Mutating an antibody Fv against a Neisseriaceae S24 family peptidase

The target, an S24 family peptidase or one domain of it: MKRPCILKRIKNRNSMEPTISSKDTLLVDTSKTNPRDSQIYVIRSSDVLWVKRIQRQIDGSLLLISDNSTYPPMPLTLAEHPDIQIIGQVVQVSKDLN

The starting antibody Fv: VH: QVQLVQSGAEVKKPGSSVKVSCKASGGGFEYHYLIWVRQAPGQGLEWMGRILPELNAINYAQKFQGRVTITADKSTTTAYMELSSLRSEDTAVYYCARERYRDGNLIIEDWGQGTLVTVSS VL: DIQMTQSPSTLSASVGDRVTITCRASQSISNRLAWYQQKPGKAPKLLIYKADTLQSGVPSRFSGSGSGTEFTLTISSLQPDDFATYYCQQSLRAPYTFGQGTKLEIK

Structure prediction before any mutation:
Amino acid sequence: MKRPCILKRIKNRNSMEPTISSKDTLLVDTSKTNPRDSQIYVIRSSDVLWVKRIQRQIDGSLLLISDNSTYPPMPLTLAEHPDIQIIGQVVQVSKDLN
Amino acid sequence: QVQLVQSGAEVKKPGSSVKVSCKASGGGFEYHYLIWVRQAPGQGLEWMGRILPELNAINYAQKFQGRVTITADKSTTTAYMELSSLRSEDTAVYYCARERYRDGNLIIEDWGQGTLVTVSS
Amino acid sequence: DIQMTQSPSTLSASVGDRVTITCRASQSISNRLAWYQQKPGKAPKLLIYKADTLQSGVPSRFSGSGSGTEFTLTISSLQPDDFATYYCQQSLRAPYTFGQGTKLEIK
């Protein structure tokens, strides 16, 4: 079975600190676009990429969570935004120590 | 402290457009929904649409689809609502407001002062 | 769209009265219901969210109840400051519609 993973470095400020830093490389499994609770996903809006932890809510919406708690959670009903897509699940983070 | 300051009152002719601005201060502009709600004289509140500036995620009420455009400028922390093809029933006070997520709910805590738009010949 | 219907449209009451305002959703909204108070010339003020949770700074004489499609706002002992228009709003699905309002007038 093919493993559709890609490597990405995403400008995400410090919103995912301490889990992901701005210079880290992310391994993204692009086969995983149906979000599971507490997992980290890459989200595209137009040509910009974002990284957020996703929690599903009982109303069918998603709660986009920044691991840096100074950023508030953002609810999003994905069906209402055809221009926004979940690209895949972050399955590995490689730290850039330089 | 969140504060929303809207542009001033406008008098418009039918068929024209109006663009109302909403300048936010107090931080967090990118990460909160900013909504537009209008209220015709003596009438109730009418939800028009919203934007989440971080993702440029925009929703419009079906009634206004095609006539309303909501945008945000993150560098100036200012949101805009433009309503085109104005009619007399568009005469209303237009509010911007900020939604916050709390306990699984979106709530509206912070409101602008309102902008009166009058559509008359 | 989810329609929100309030009743009554106008309510006359005296200081000290217990009043109840109802809000009905056209489909289930779980507990995604908020209540707002608006006085003339002012922006609305949040009273209750999550159907039954009192916003900070709101007097305890206000209470909310309900889930699904039927919701109530109750003021247990009306005060002069409570004469205003009240709106419910659903927050389940866009457009996040308001009820048409209930004007609470002094009798």

Residues are numbered sequentially along each chain, with no antibody numbering scheme. The structures and the changes in binding all come from computation, and none is measured.

The site centers on the target's stretch from Tyr71 to Pro75, which runs from a loop into a strand and offers mostly nonpolar surface. Around it lie the target's Trp50 and Leu63 and polar residues including Arg13, Ser45, Gln57, Asp59, Glu80 and His81. VH supplies most of the starting contacts. Each mutant is compared with the template, meaning the best design so far.

Would passing over VH tyrosine 101 to aspartate mean missing a better binder? No, predicted binding declines. In CDR-H3, Tyr101 hydrogen-bonds to the target's Gln57 and lies against Gln57, Leu63, Pro73 and Pro75. Aspartate keeps only the Pro75 contact. A short, charged side chain probably cannot cover this largely nonpolar patch or reach Gln57.

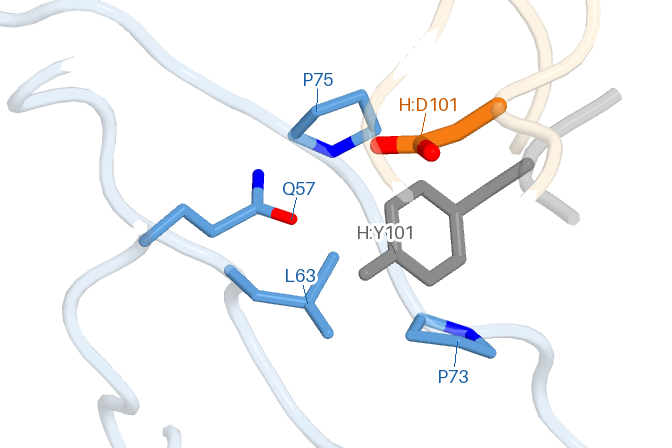
VH tyrosine 101 to aspartate beside the target's Gln57, Leu63, Pro73 and Pro75, with the old side chain gray, the new one orange and target residues blue. Dashes in these pictures mark polar contacts in a single prediction; a bond that most other predictions lack is treated as absent in the text.

What does VL alanine 94 to leucine do to affinity? It has no discernible effect on the prediction. Ala94, in CDR-L3, makes a backbone hydrogen bond to the target's Glu80, whereas leucine simply rests against that residue. The exchange seems about even, and the template keeps its alanine.

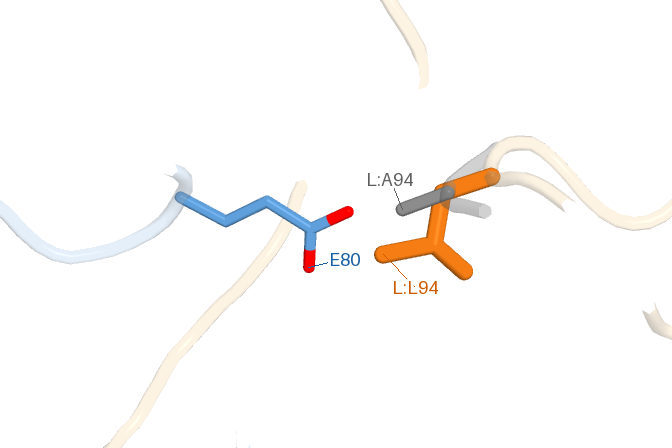
VL alanine 94 to leucine beside the target's Glu80.

If VH tyrosine 31 becomes glycine, does binding suffer? Yes, the modelled binding weakens. This CDR-H1 ring sits against the target's Tyr71, Pro72 and Met74, while glycine only grazes the last two. VH Glu54 gains a salt bridge to the target's Lys52, but that apparently cannot replace a broad ring on a nonpolar surface.

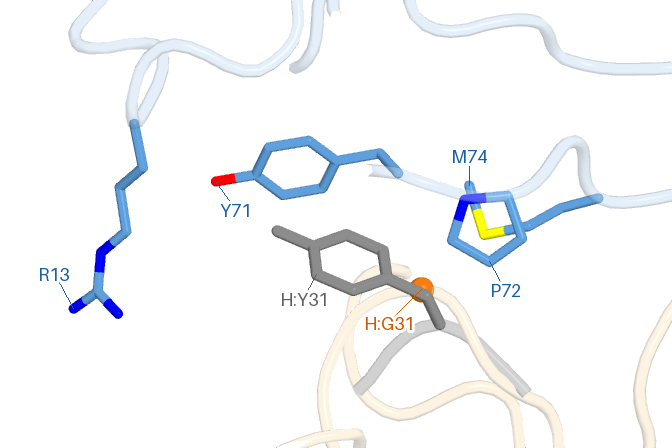
VH tyrosine 31 to glycine, with the target's Arg13, Tyr71, Pro72 and Met74.

Does VH leucine 52 to tyrosine earn a place in the panel? No, it is expected to bind less well. Either side chain at this CDR-H2 position touches the target's Met74. With tyrosine, however, VH Tyr31 and Glu54 lose Met74, and VH His32 loses the target's Pro72. The larger ring may crowd its neighbors, at a cost that new hydrogen bonds to the target's Glu80 do not repay.

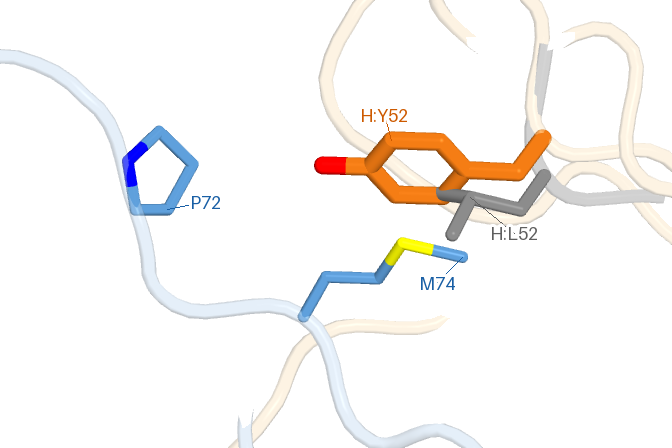
VH leucine 52 to tyrosine near the target's Pro72 and Met74.

How does affinity respond to VH glutamate 30 to aspartate together with VH glycine 104 to arginine? Predicted affinity increases, and this mutant becomes the template. Position 30, in CDR-H1, has no stable target contact before or after. In CDR-H3, Gly104 brushes the target's Gln57, and arginine brushes Gln57 and Ile58. VH Glu54 gains a hydrogen bond to the target's Trp50, while VH His32 loosens from Pro72. These small shifts do not explain the gain, and neither mutation can be credited alone.

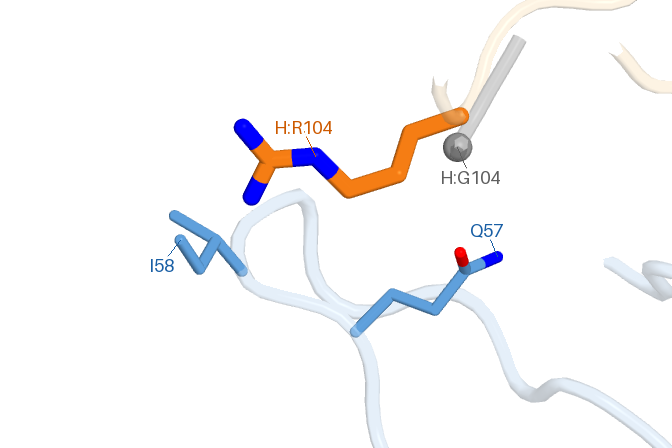
VH glycine 104 to arginine near the target's Gln57 and Ile58.

Is binding hurt by changing both VH tyrosine 33 and VH tyrosine 101 to phenylalanine? Yes, it falls sharply in the prediction. Both rings still lie on the target's Pro75, but two hydrogen bonds vanish: one from Tyr33 in CDR-H1 to the Pro75 backbone, the other from Tyr101 to the target's Gln57. Phenylalanine lacks only the hydroxyl, so at least one of these hydroxyls probably matters.

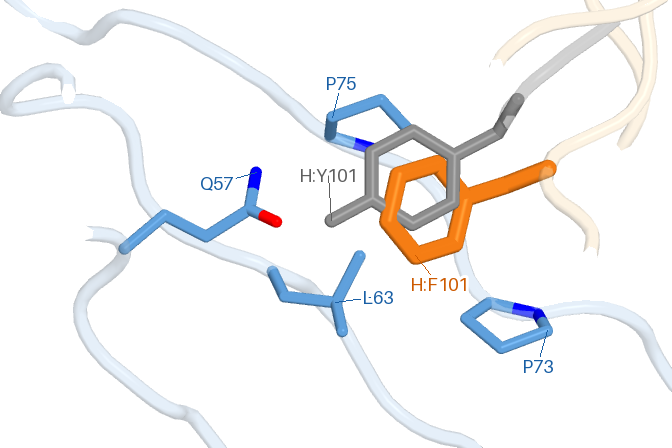
VH tyrosine 101 to phenylalanine among the target's Gln57, Leu63, Pro73 and Pro75.

Would we miss a better binder by skipping VH leucine 55 to glycine with VH tyrosine 101 to phenylalanine? No, computed binding is far poorer. In the template, Leu55 of CDR-H2 leans on the target's Trp50 and hydrogen-bonds through its backbone to Ser45. The mutant has no reliable binding arrangement, so its contacts cannot be read. Removing both the leucine side chain and the hydroxyl that reaches the target's Gln57 may weaken separate anchors at once.

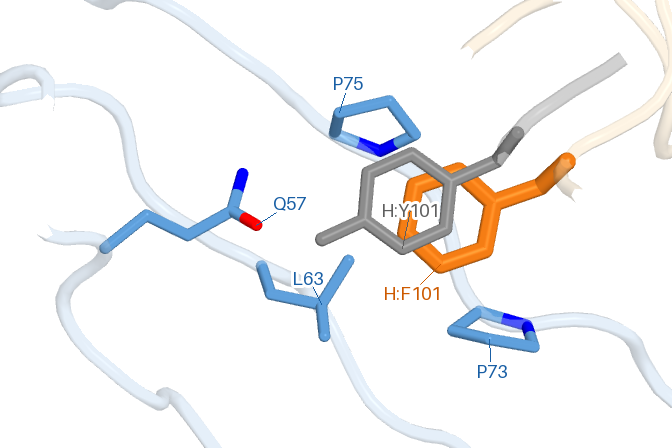
VH tyrosine 101 to phenylalanine, with the target's Gln57, Leu63, Pro73 and Pro75.

What is the effect of VH glutamate 54 to aspartate plus VH leucine 55 to isoleucine? Modelled affinity decreases. Isoleucine preserves this CDR-H2 loop's contacts from position 55 to the target's Ser45 and Trp50. Aspartate still touches Trp50 but loses glutamate's hydrogen bond to it and its contact with the target's Met74. The shorter reach is a plausible cause, though isoleucine's different branching could also contribute.

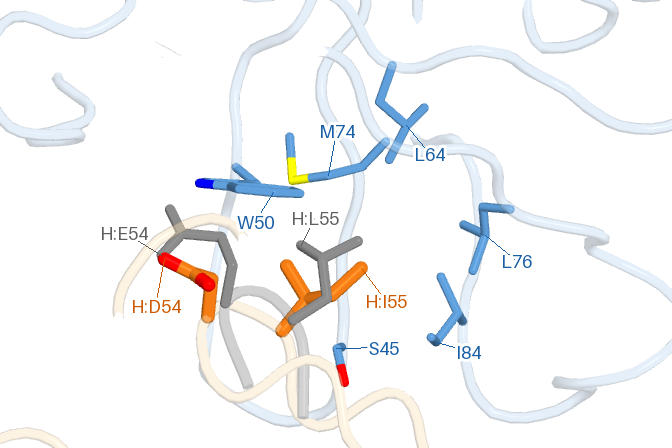
VH glutamate 54 to aspartate and leucine 55 to isoleucine, with the target's Ser45, Trp50, Leu64, Met74, Leu76 and Ile84.

With VH tyrosine 31 to glutamine and VH isoleucine 58 to leucine, does binding suffer? Yes, by a wide predicted margin. Glutamine holds on to the target's Pro72 but gives up Tyr71 and Met74. In CDR-H2, Leu58 gains a backbone hydrogen bond to the target's His81, which isoleucine only skims, while VH Arg50 loses its salt bridge to the target's Glu80. The blame cannot be divided, but the result agrees with the glycine mutant in suggesting that position 31 benefits from a ring.

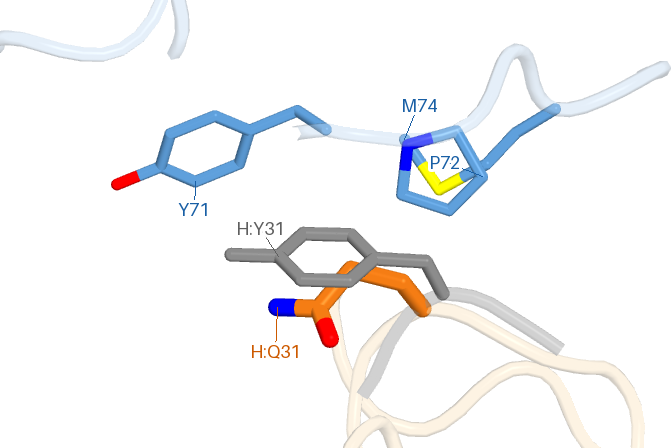
VH tyrosine 31 to glutamine against the target's Tyr71, Pro72 and Met74.

Is VH histidine 32 to tyrosine worth keeping? No, the prediction is for weaker binding. His32, in CDR-H1, makes only glancing contact with the target's Pro72. Tyrosine settles against it, and VH Tyr31 gains a hydrogen bond to the target's Arg13. These added contacts leave the decline unexplained.

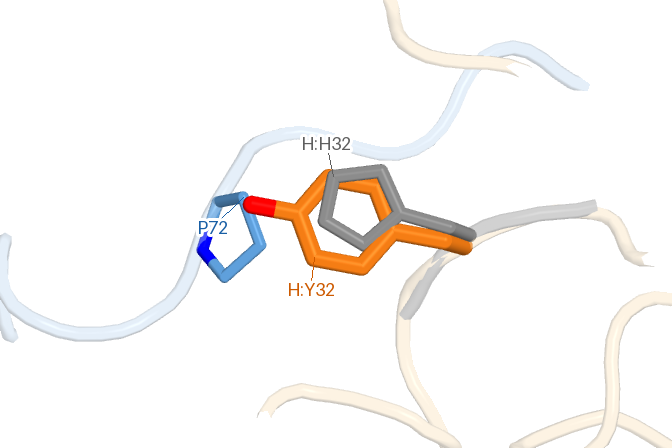
VH histidine 32 to tyrosine beside the target's Pro72.

Where does affinity go with VH tyrosine 33 to phenylalanine and VH leucine 52 to aspartate? Computed affinity drops steeply, and no dependable placement on the target emerges. The pair removes the hydroxyl that bonds to the target's Pro75 backbone and puts a charge where leucine meets the target's Met74. Burying a carboxylate against methionine is likely to be costly, but either mutation could be responsible.

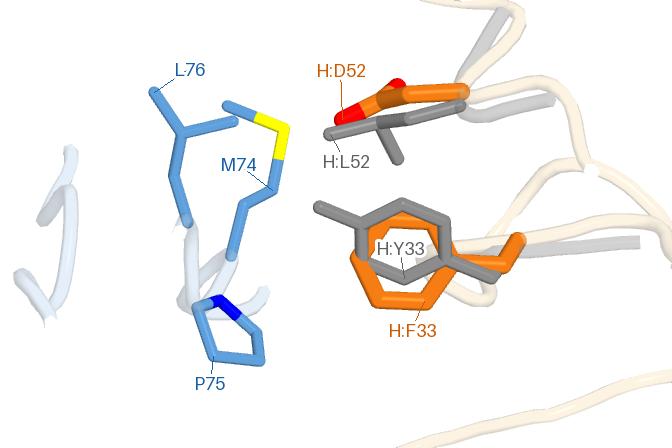
VH tyrosine 33 to phenylalanine and leucine 52 to aspartate, overlaid on the template's pose with the target's Met74, Pro75 and Leu76.

Does binding suffer if VH histidine 32 becomes phenylalanine? Yes, the expected loss is large. Phenylalanine makes no lasting contact, even with the target's Pro72. VH Arg50 also loses its salt bridge to the target's Glu80, although VH Asn59 gains a hydrogen bond there. Since tyrosine also lowers predicted binding, the smaller histidine may help shape CDR-H1.

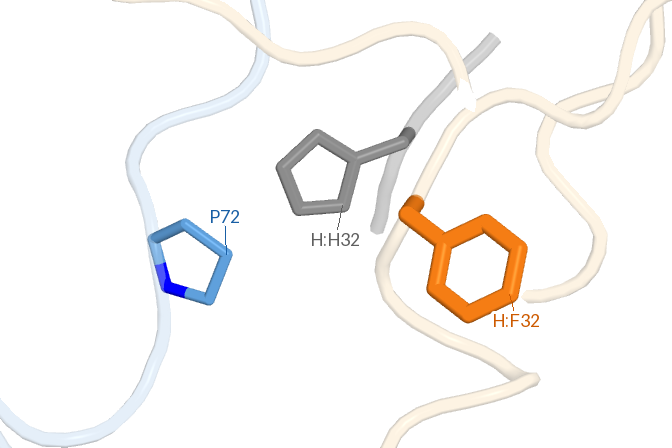
VH histidine 32 to phenylalanine near the target's Pro72.

Should VH tyrosine 101 to tryptophan with VH leucine 106 to glutamate stay in the panel? No, modelled binding goes down. Tryptophan covers the target's Gln57, Leu63, Pro73 and Pro75 but makes no hydrogen bond to Gln57. Glu106, also in CDR-H3, touches the target's Pro75 as leucine does, but brings a charge to a nonpolar ring. Both changes could be unfavorable, and the salt bridge from VH Arg50 to the target's Glu80 is lost too.

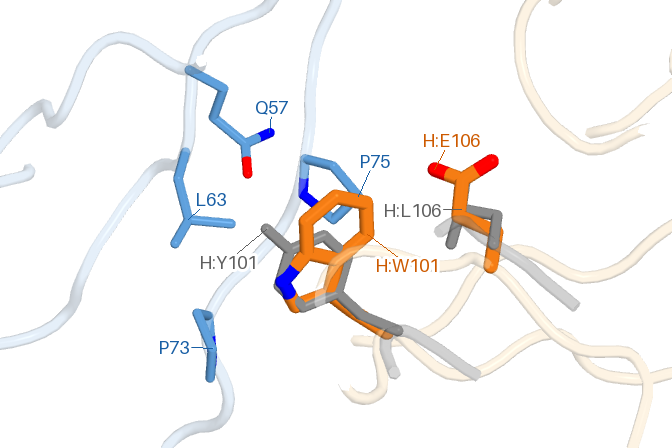
VH tyrosine 101 to tryptophan and leucine 106 to glutamate, with the target's Gln57, Leu63, Pro73 and Pro75.

What happens to affinity with VH glycine 28 to phenylalanine? It rises in the prediction, making this mutant the template. Gly28, in CDR-H1, has no persistent contact with the target. Phenylalanine lies against the target's Thr70, Tyr71 and Pro72. Aromatic rings fit well against proline and tyrosine, so the gain probably comes from extending the nonpolar interface along this loop.

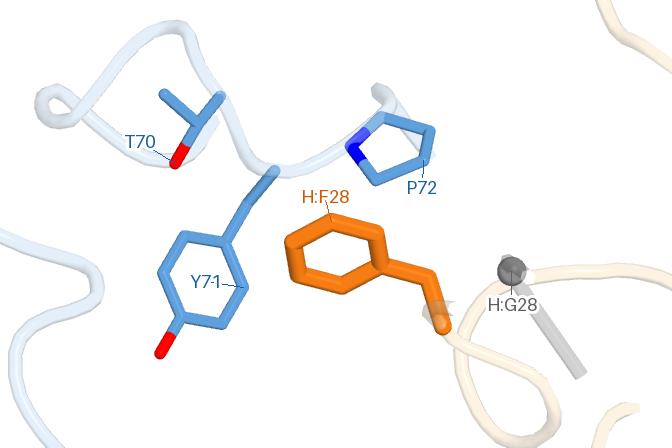
VH glycine 28 to phenylalanine with the target's Thr70, Tyr71 and Pro72.

Would VH leucine 55 to threonine with VL arginine 32 to tyrosine harm binding? Yes, predicted binding is much weaker. Threonine retains the contacts with the target's Ser45 and Trp50, but neighboring VH Glu54 loses its hold on Trp50. In CDR-L1, tyrosine touches the target's Asp59 without the salt bridge that arginine makes. The lost charge pair and the smaller, more polar residue at VH 55 may both count.

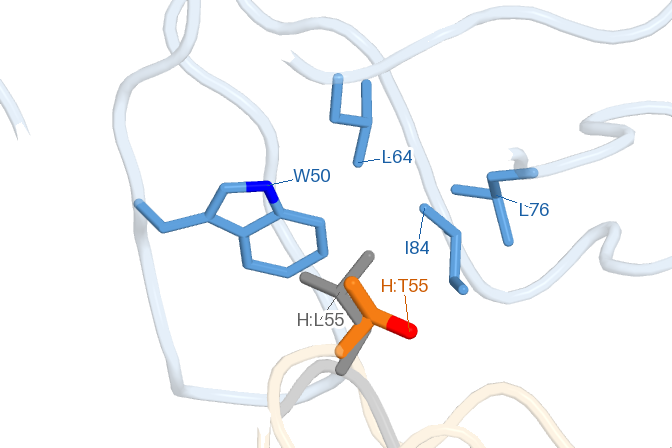
VH leucine 55 to threonine among the target's Trp50, Leu64, Leu76 and Ile84.

The best design overall carries three VH mutations: glycine 28 to phenylalanine, glutamate 30 to aspartate and glycine 104 to arginine. It is predicted to bind far better than the starting Fv, with a confidently modelled interface in which VH Asp30 now forms a salt bridge with the target's Arg13.

Its sequence: VH: QVQLVQSGAEVKKPGSSVKVSCKASGGFFDYHYLIWVRQAPGQGLEWMGRILPELNAINYAQKFQGRVTITADKSTTTAYMELSSLRSEDTAVYYCARERYRDRNLIIEDWGQGTLVTVSS VL: DIQMTQSPSTLSASVGDRVTITCRASQSISNRLAWYQQKPGKAPKLLIYKADTLQSGVPSRFSGSGSGTEFTLTISSLQPDDFATYYCQQSLRAPYTFGQGTKLEIK

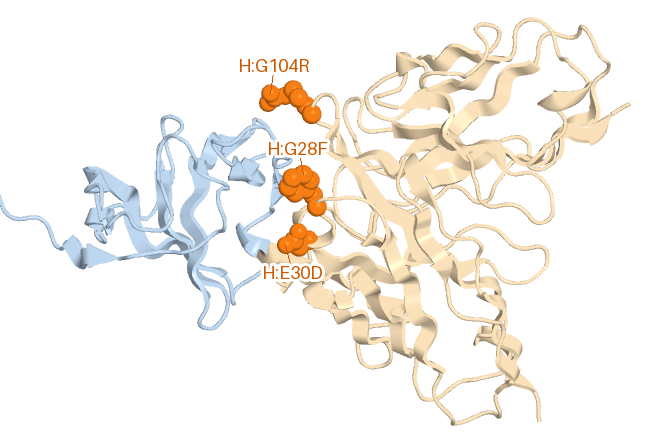
The whole final complex, with the target pale blue, the binder pale orange and side chains that differ from the start as orange spheres.

The predictions favor aromatic cover along the target's stretch from Thr70 to Pro75, with phenylalanine at VH 28 and tyrosine at VH 31, 33 and 101. The last two add hydrogen bonds to the target's Pro75 backbone and Gln57. Leucines at VH 52, 55 and 106 suit the target's Met74, Trp50 and Pro75, respectively. Charges fit best where they have partners: VH Asp30 and Glu54 with the target's Arg13, and VL Arg32 with its Asp59. Glutamate at VH 54 also has the length to hydrogen-bond to the target's Trp50. Several of these preferences rest on paired mutations and are therefore less certain.

The same predictions argue against shrinking VH Tyr31 or Tyr101, removing the hydroxyls at VH 33 and 101, placing acids against the nonpolar center, or putting larger rings at VH 32 and 52. Added bulk is favored at VH 28, where it meets uncovered target surface.